Student: The target is small ribosomal subunit protein bS16 from Candidatus Woesebacteria: MIKIRLSRLGKRNKPFYRIVAIDESKKREGEPREVLGFWNPVKKEFKINQEKLEDWLKKGAVLNQSVKNLLGK
The starting nanobody, numbered sequentially along its chain, is: QVQLQESGGGSVQAGGSLRLSCVASGSISRIGLDDWYRQAPGKQRELVAGILYSGITGYGDFVKGRFTISRDNAKNTVYLQMDSLKPEDTAVYYCAALVDLGYNKYRYYWGHGTQVTVSS

Backbone model:
């Protein structure tokens, strides 16, 4: 199953997330299939590559709860 | 199904302003992200602005503070206020919405586009 989830980056106590498509069923070390964008909670900035996100959703990818929370649903 | 309809496009002189509107209708109970995109002839579609349900906004780099996205949830309408318009802003502007269809399914819907023309 491909999930769309947040992948934490950040150094020096400054959280930063990539929004990624990743295969949860294989349980690997978090090598994502594709990076779709970012969420910066410190600066309250985001960007999402809508073309890539749309393609993954058409293929049956599922948003995980952290992404649903970011979107507001 | 969700339907999106843009309005507010037109012709304006450089330095002028326009306000675009995008009205959503249909089964729209779960819109999580609204976007504006634009496409000029011969160019790829590019992100102009996005707004999350929380009200947090994101802008394309070329915007440089000239445009403002906003949303009126009571009217199911998303706006793009465009100020200090330049000829290079000439494009077809599209709204898009990411909609929760239920059962962990999400889909983007796109409007038909509205032409913005900025003359020098």
């Amino acid at each position: 199953m491909i999930k769309i989830r947040l992948s934490r980056l950040g150094k020096r106590n400054k959280p930063f997330y990539r929004i990624v498509a990743i295969d949860e069923s294989k349980k690997r070390e978090g090598e994502p299939r594709e990076v779709l964008g970012f969420w910066n909670p410190v600066k309250k900035e985001f960007k999402i590559n809508q073309e890539k996100l749309e393609d993954w959703l058409k293929k049956g990818a599922v948003l995980n709860q952290s992404v649903k929370n970011l979107l507001g649903k | 199904q969700v339907q999106l309809q843009e309005s507010g496009g037109g012709s304006v002189q450089a330095g002028g302003s326009l306000r675009l509107s995008c009205v959503a209708s249909g089964s729209i109970s779960r819109i999580g992200l609204d976007d504006w995109y634009r496409q000029a002839p011969g160019k790829q579609r590019e992100l102009v602005a996005g707004i999350l349900y929380s009200g947090i906004t994101g802008y394309g780099d070329f915007v440089k503070g000239r445009f403002t996205i906003s949303r009126d949830n009571a009217k199911n309408t998303v706006y793009l206020q465009m100020d200090s318009l330049k000829p290079e802003d000439t494009a077809v502007y599209y709204c898009a919405a990411l909609v929760d269809l239920g059962y962990n399914k999400y889909r983007y819907y796109w409007g038909h586009g509205t032409q913005v023309t900025v003359s020098s």

Tutor: Every structure and outcome here comes from computer prediction, and none has been confirmed by experiment.

Student: How does L to T at position 52 change predicted binding to the target?

Tutor: It erodes predicted binding. In the starting design, our reference, L52 of CDR2 nestles against the target's F46, L70 and L71. The mutant cannot be placed reliably, so its contacts are unknown. Threonine is shorter and more polar, and probably covers this hydrophobic patch poorly.

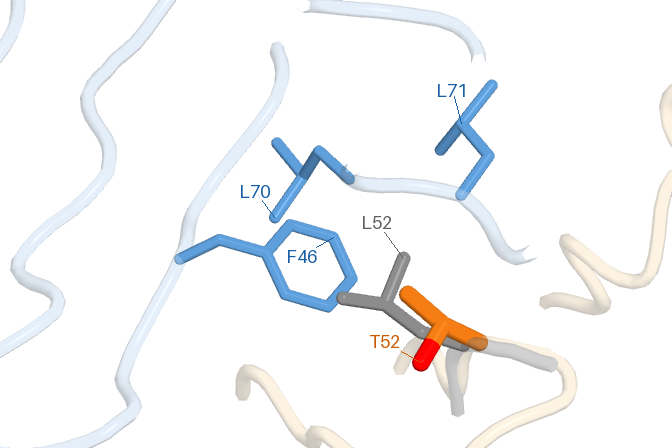
L to T at position 52, with the old side chain gray, the new one orange and the target's F46, L70 and L71 blue. In every panel, a dashed line is a polar contact in that particular model; some don't hold up in repeat predictions, and the text doesn't count them.

Student: Could G to S at position 32, with G to L at position 58, cost the binder some grip?

Tutor: Yes, the predicted grip loosens. G32 in CDR1 grazes the target's L71, and G58 in CDR2 grazes its F46. Side chains here may crowd the interface, but the mutant's placement is uncertain and neither edit can be singled out.

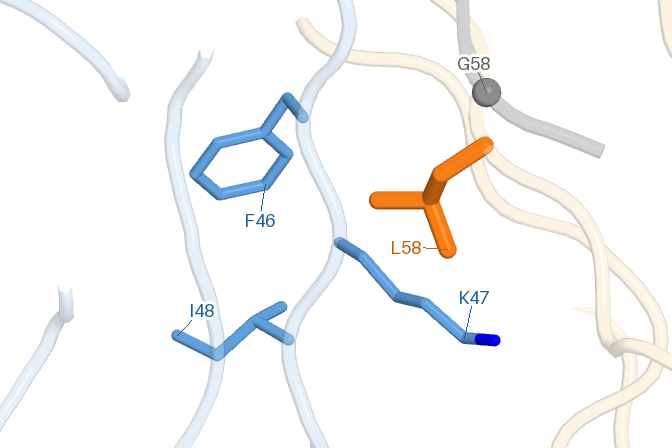
G to L at position 58, with the target's F46, K47 and I48.

Student: Do S to N at position 29 and L to F at position 52 make the binder stickier?

Tutor: No, it is predicted to be less sticky, with no dependable binding geometry. S29 in CDR1 only brushes the target's K73, whereas L52 is well engaged. Phenylalanine stays hydrophobic, but its flat ring may not fit where leucine does. The edit at 29 could also contribute.

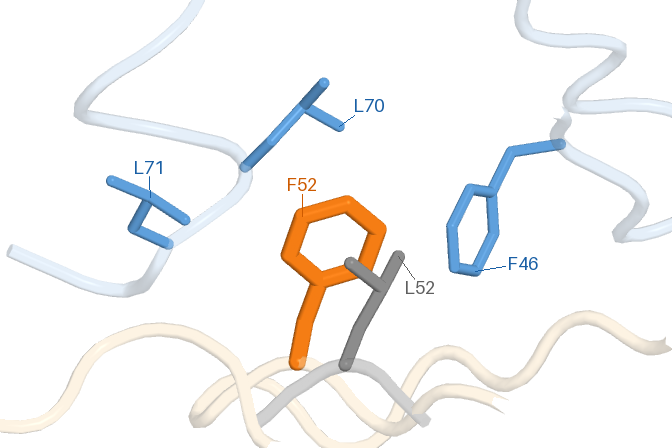
L to F at position 52, with the target's F46, L70 and L71.

Student: Do S to G at position 54 and N to D at position 104 make it a weaker binder?

Tutor: No, a stronger one by prediction, and this mutant becomes the reference. In CDR3, N104 touches the target's V62 and hydrogen-bonds to its K68; negatively charged D104 forms a salt bridge with that lysine instead. Position 54 in CDR2 makes no lasting contact either way.

Elsewhere, the binder's R45 pairs with the target's E51, and its L98 meets the target's L71, while its L52 and Y53 lose hold of L71. The charge pairing at 104 is a plausible cause, though the edits come together.

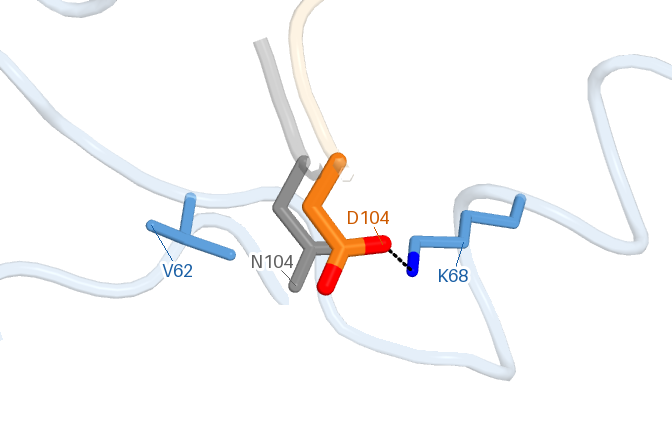
N to D at position 104, with the target's V62 and K68.

Student: Would G to F at position 32, with G to A at position 50, leave it binding any differently from the reference?

Tutor: Yes, much more weakly in the prediction. The binder's G32 lies just within reach of the target's L71, and G50 in CDR2 just within reach of its F46. The mutant finds no convincing fit. Either addition might obstruct a close approach, particularly the large ring.

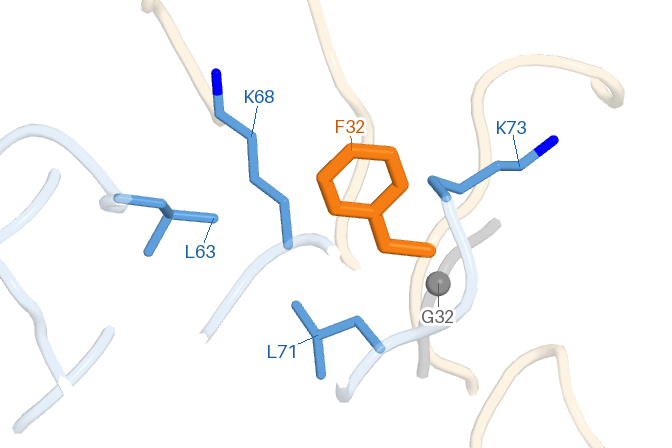
G to F at position 32, with the target's L63, K68, L71 and K73.

Student: Where does a mutant with L to K at position 33 and L to R at position 101 stand?

Tutor: Ahead of the reference in predicted binding, so both edits carry forward. K33 in CDR1 rests against the target's F46 and I48 just as leucine does, presumably using its long hydrocarbon stem. Position 101 in CDR3 has no persistent contact before or after.

The binder's L52 regains the target's L71, and the backbones of its Y53 and G54 hydrogen-bond to L71's backbone, while its R45 salt bridge disappears. A better seated CDR2 may explain the gain, but neither edit can claim it alone.

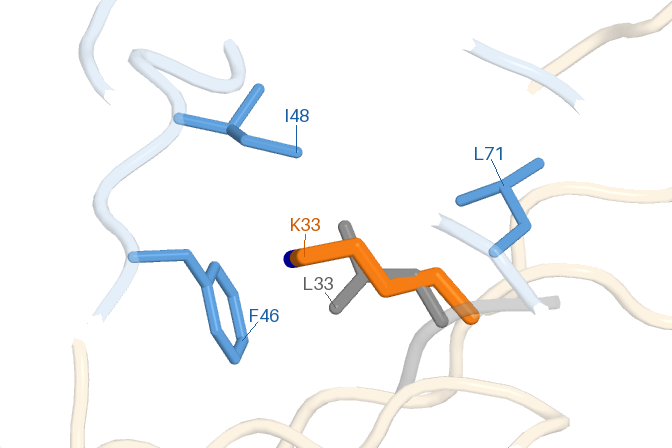
L to K at position 33, with the target's F46, I48 and L71.

Student: What does Y to K at position 53 do to predicted binding?

Tutor: It erodes it in the model. Lysine keeps the backbone hydrogen bond to the target's L71 but gives up tyrosine's contact with its G72. The binder's R30 also leaves the target's K73, although the binder's D61 and Y106 gain contacts with the target's K47 and L57, respectively. Extra positive charge near K73 may be unwelcome.

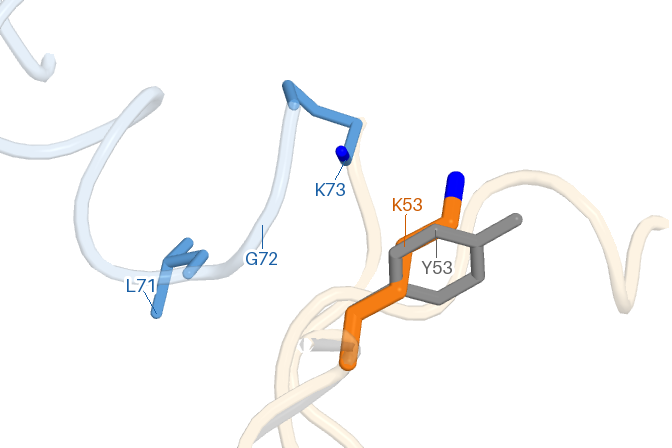
Y to K at position 53, with the target's L71, G72 and K73.

Student: Could G to S at position 32, with R to K at position 107, cost it some grip?

Tutor: Yes, the modelled grip loosens greatly. In CDR3, R107 hydrogen-bonds to the backbone of the target's L57, whereas K107 holds no steady contact. S32 presses on the target's L71, which the binder's L52 and G54 both let go. New polar links from the binder's Y37 and D61 apparently do not compensate. This pair alone cannot show which edit matters.

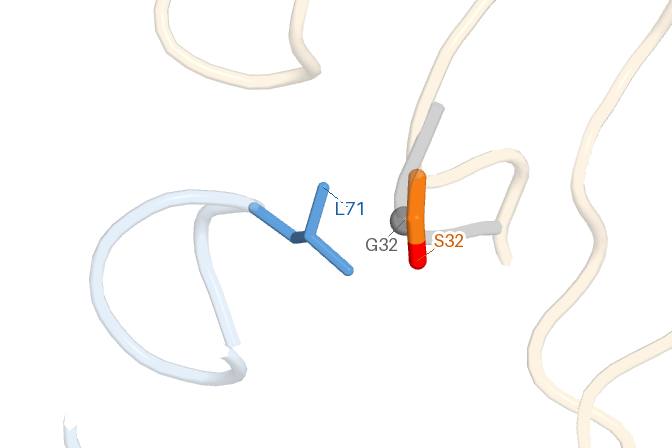
G to S at position 32, with the target's L71.

Student: Does G to S at position 32 by itself make the binder stickier?

Tutor: No, far less sticky by prediction, so serine alone suffices for a large loss. It again leans on the target's L71, which loses its contact with the binder's L52 and its backbone bond to Y53. The target's K73 trades the binder's R30 for a salt bridge with D100. I infer that even a small side chain here unseats CDR2.

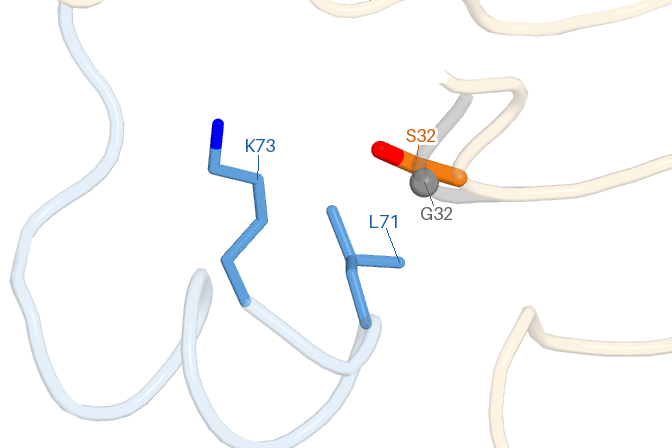
G to S at position 32, with the target's L71 and K73.

Student: Does R to Y at position 107 make it a weaker binder?

Tutor: No, predicted binding is about unchanged, and the reference stays. Tyrosine gives up arginine's hydrogen bond to the target's L57 backbone and only skims that residue. The bond therefore looks dispensable, at least with tyrosine in its place.

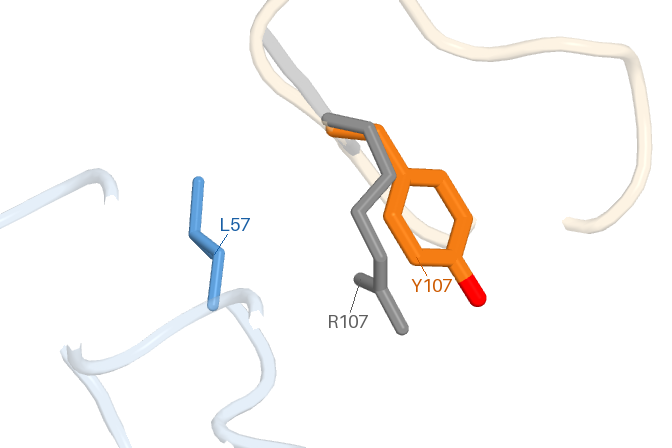
R to Y at position 107, with the target's L57.

Student: Would K to F at position 33 leave it binding any differently?

Tutor: Yes, it is expected to bind far more weakly. The binder's K33 lies against the target's F46 and I48, which might seem ideal neighbors for phenylalanine, yet no reliable complex emerges. Leucine and lysine both fit, so the site may accept an aliphatic chain but not a broad, rigid ring.

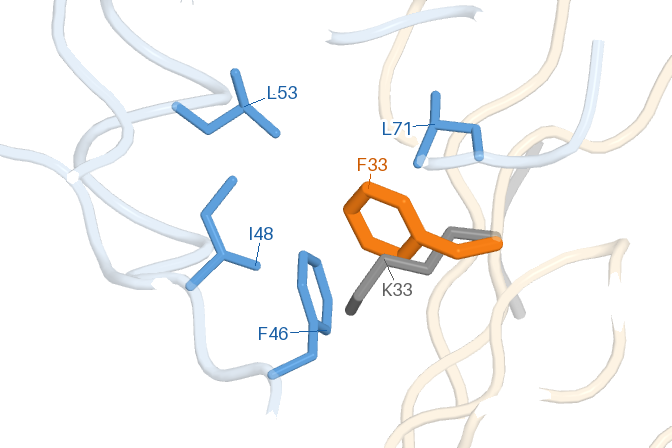
K to F at position 33, with the target's F46, I48, L53 and L71.

Student: Where does K to F at position 33, combined with D to V at position 104, stand?

Tutor: Far behind the reference in predicted binding, with no trustworthy placement. Valine cannot form the salt bridge that the binder's D104 makes with the target's K68. But F33 causes a large loss by itself, so the cost of valine remains unknown.

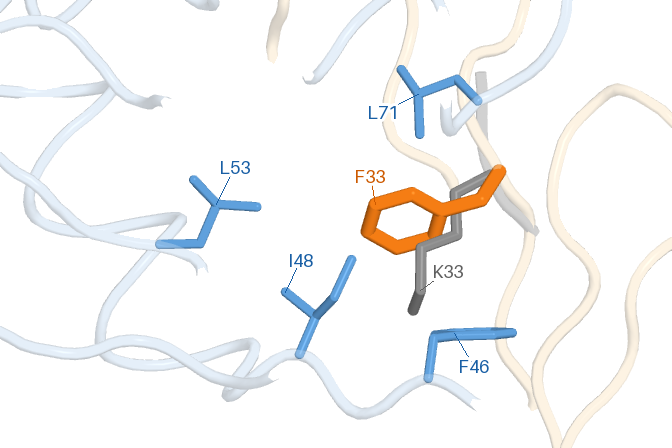
K to F at position 33, laid onto the earlier design's pose, with the target's F46, I48, L53 and L71.

Student: How do G to Y at position 54 and Y to W at position 108 change binding?

Tutor: They erode predicted binding severely. In the reference, G54 bonds to the target's L71 backbone, and Y108 in CDR3 lies along the target's helix at Q50, L53 and E54. Both edits add bulk at close contacts, and either might explain why the mutant has no clear docking position.

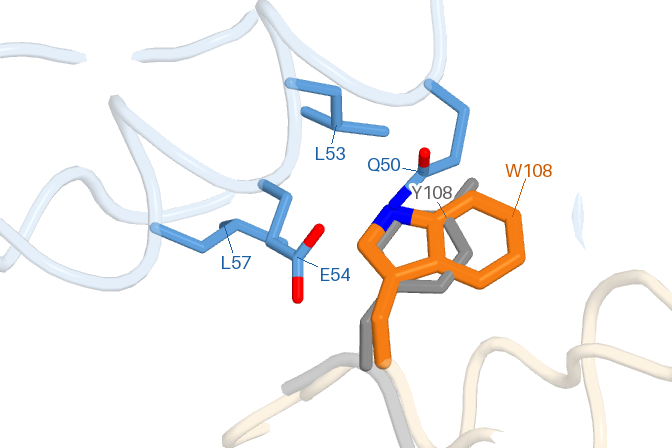
Y to W at position 108, with the target's Q50, L53, E54 and L57.

Student: Could L to P at position 52 cost the binder some grip?

Tutor: Yes, the computed grip loosens sharply, and the mutant's position on the target is unresolved. Proline lacks leucine's reach toward the target's F46, L70 and L71. It also constrains the backbone, which could distort CDR2 just before the residues that hydrogen-bond to L71.

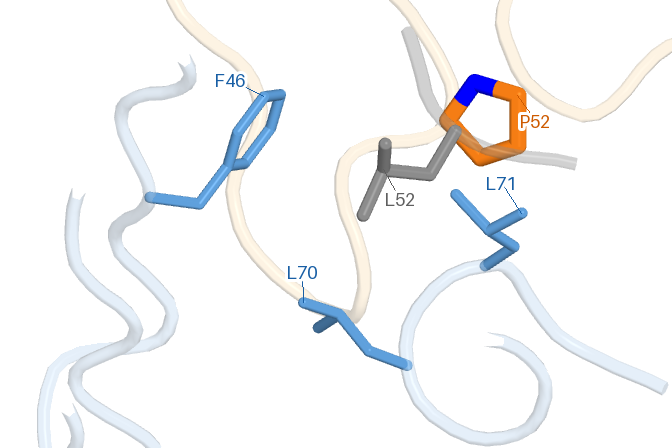
L to P at position 52, laid onto the earlier design's pose, with the target's F46, L70 and L71.

Student: Do L to W at position 52 and Y to V at position 106 make it stickier?

Tutor: No, much less sticky in the model, which yields no credible arrangement. Tryptophan may overfill leucine's place by the target's F46, L70 and L71. Valine may be too short to replace Y106 of CDR3 against the target's L63, K68 and L71. Their effects cannot be separated.

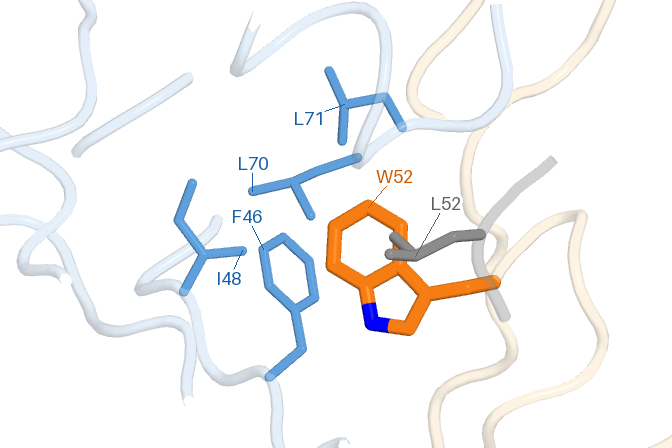
L to W at position 52, with the target's F46, I48, L70 and L71.

Student: Does Y to Q at position 53 make it a weaker binder?

Tutor: No, it is predicted to be stronger, and it becomes the reference. Glutamine keeps the backbone bond to the target's L71 and loses the contact with its G72. Lysine does the same yet fares worse, so these contacts do not explain the gain. Perhaps a neutral, flexible side chain suits the neighborhood of the target's K73.

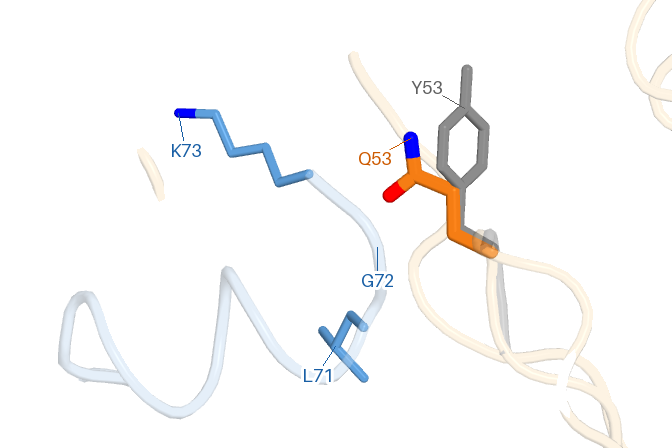
Y to Q at position 53, with the target's L71, G72 and K73.

Student: Would R to W at position 107 leave it binding any differently?

Tutor: Yes, more weakly, according to the prediction. The hydrogen bond to the target's L57 backbone goes, and tryptophan finds no stable contact. Tyrosine loses that bond without penalty, so the difference may lie in its light touch on L57 or in tryptophan's greater bulk.

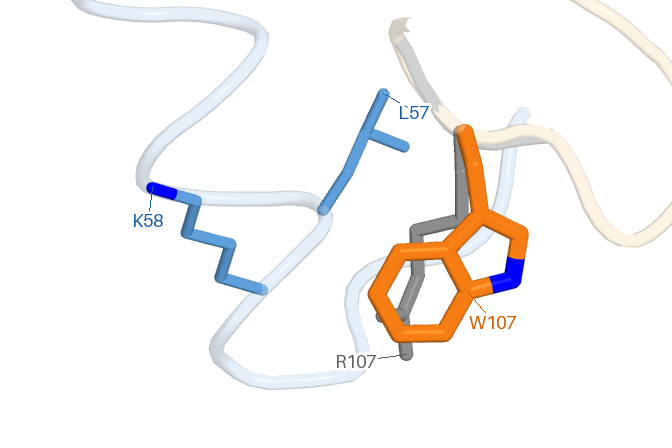
R to W at position 107, with the target's L57 and K58.

Student: Where does G to M at position 32 stand against the reference?

Tutor: Far behind in predicted binding. Methionine settles against the target's L71, but the binder's G54 loses its bond to that residue and its Y106 loses contact too. The binder's Y37, Q53 and D61 gain links to the target's Q50, G72 and K47, respectively. As with serine, filling the space at 32 seems to displace more useful interactions.

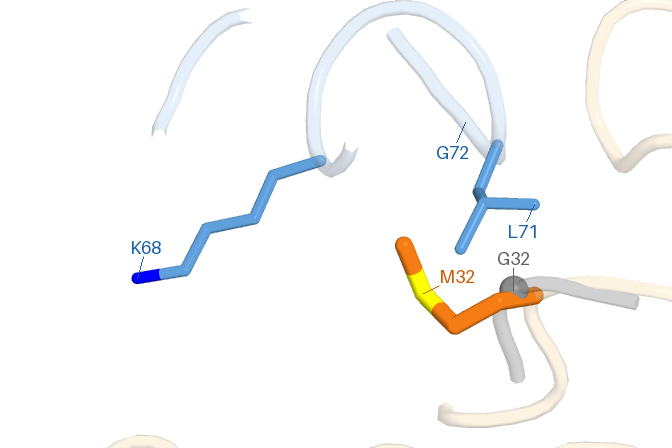
G to M at position 32, with the target's K68, L71 and G72.

Student: How does G to A at position 54 change binding?

Tutor: It erodes predicted binding, so the reference stays. Alanine keeps the backbone bond to the target's L71, and the binder's Q53 even gains contact with the target's G72. The contacts offer no explanation, though the loop may prefer a backbone shape that glycine adopts more easily.

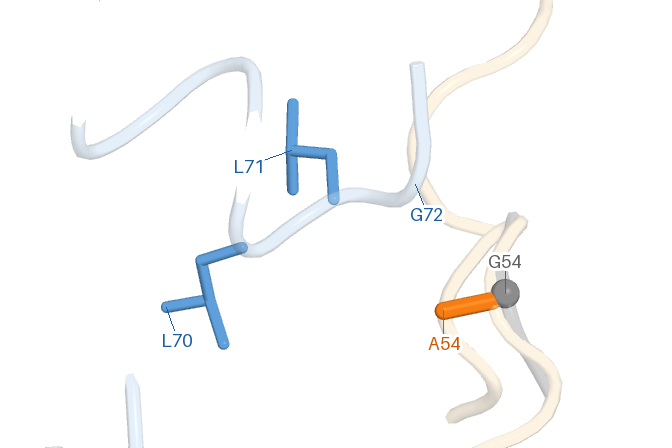
G to A at position 54, with the target's L70, L71 and G72.

Student: Which design is best overall?

Tutor: The one carrying L to K at position 33, Y to Q at position 53, S to G at position 54, L to R at position 101 and N to D at position 104. It is predicted to bind far better than the start, with a confidently modelled interface: QVQLQESGGGSVQAGGSLRLSCVASGSISRIGKDDWYRQAPGKQRELVAGILQGGITGYGDFVKGRFTISRDNAKNTVYLQMDSLKPEDTAVYYCAALVDRGYDKYRYYWGHGTQVTVSS

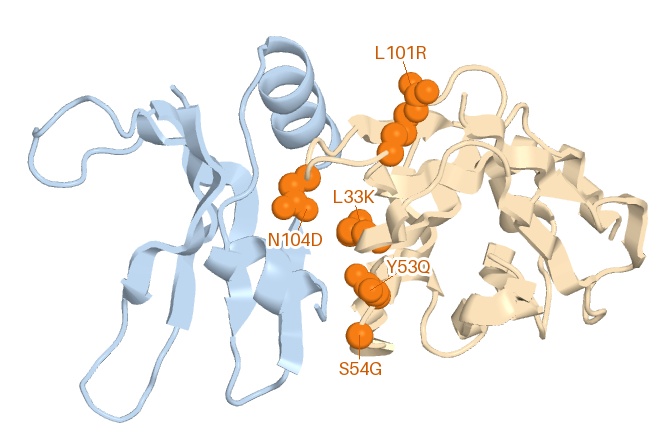
The final complex, with the target pale blue, the binder pale orange and side chains that differ from the start as orange spheres.

Student: What does this target want from a binder?

Tutor: The predictions favor a close fit around the target's F46 and L71. On the binder, that means leucine at 52, an aliphatic stem such as lysine's at 33, and glycine at 32. Neutral glutamine at 53 and glycine at 54 suit the stretch that bonds to L71's backbone, and an acidic residue at 104 complements the target's K68.

Other binder residues complete the interface, though none is tested alone. I56 covers the target's W39 and F46, Y106 meets its L63, K68 and L71, and Y108 lies along its helix, where the framework's Y37 and W110 also touch Q50. Position 107 accepts arginine or tyrosine.

The predictions argue against side chains at 32, phenylalanine at 33, replacing leucine at 52, lysine at 53, alanine at 54 and tryptophan at 107. Above all, they favor keeping CDR2 seated against the target's L71 over adding bulk beside it.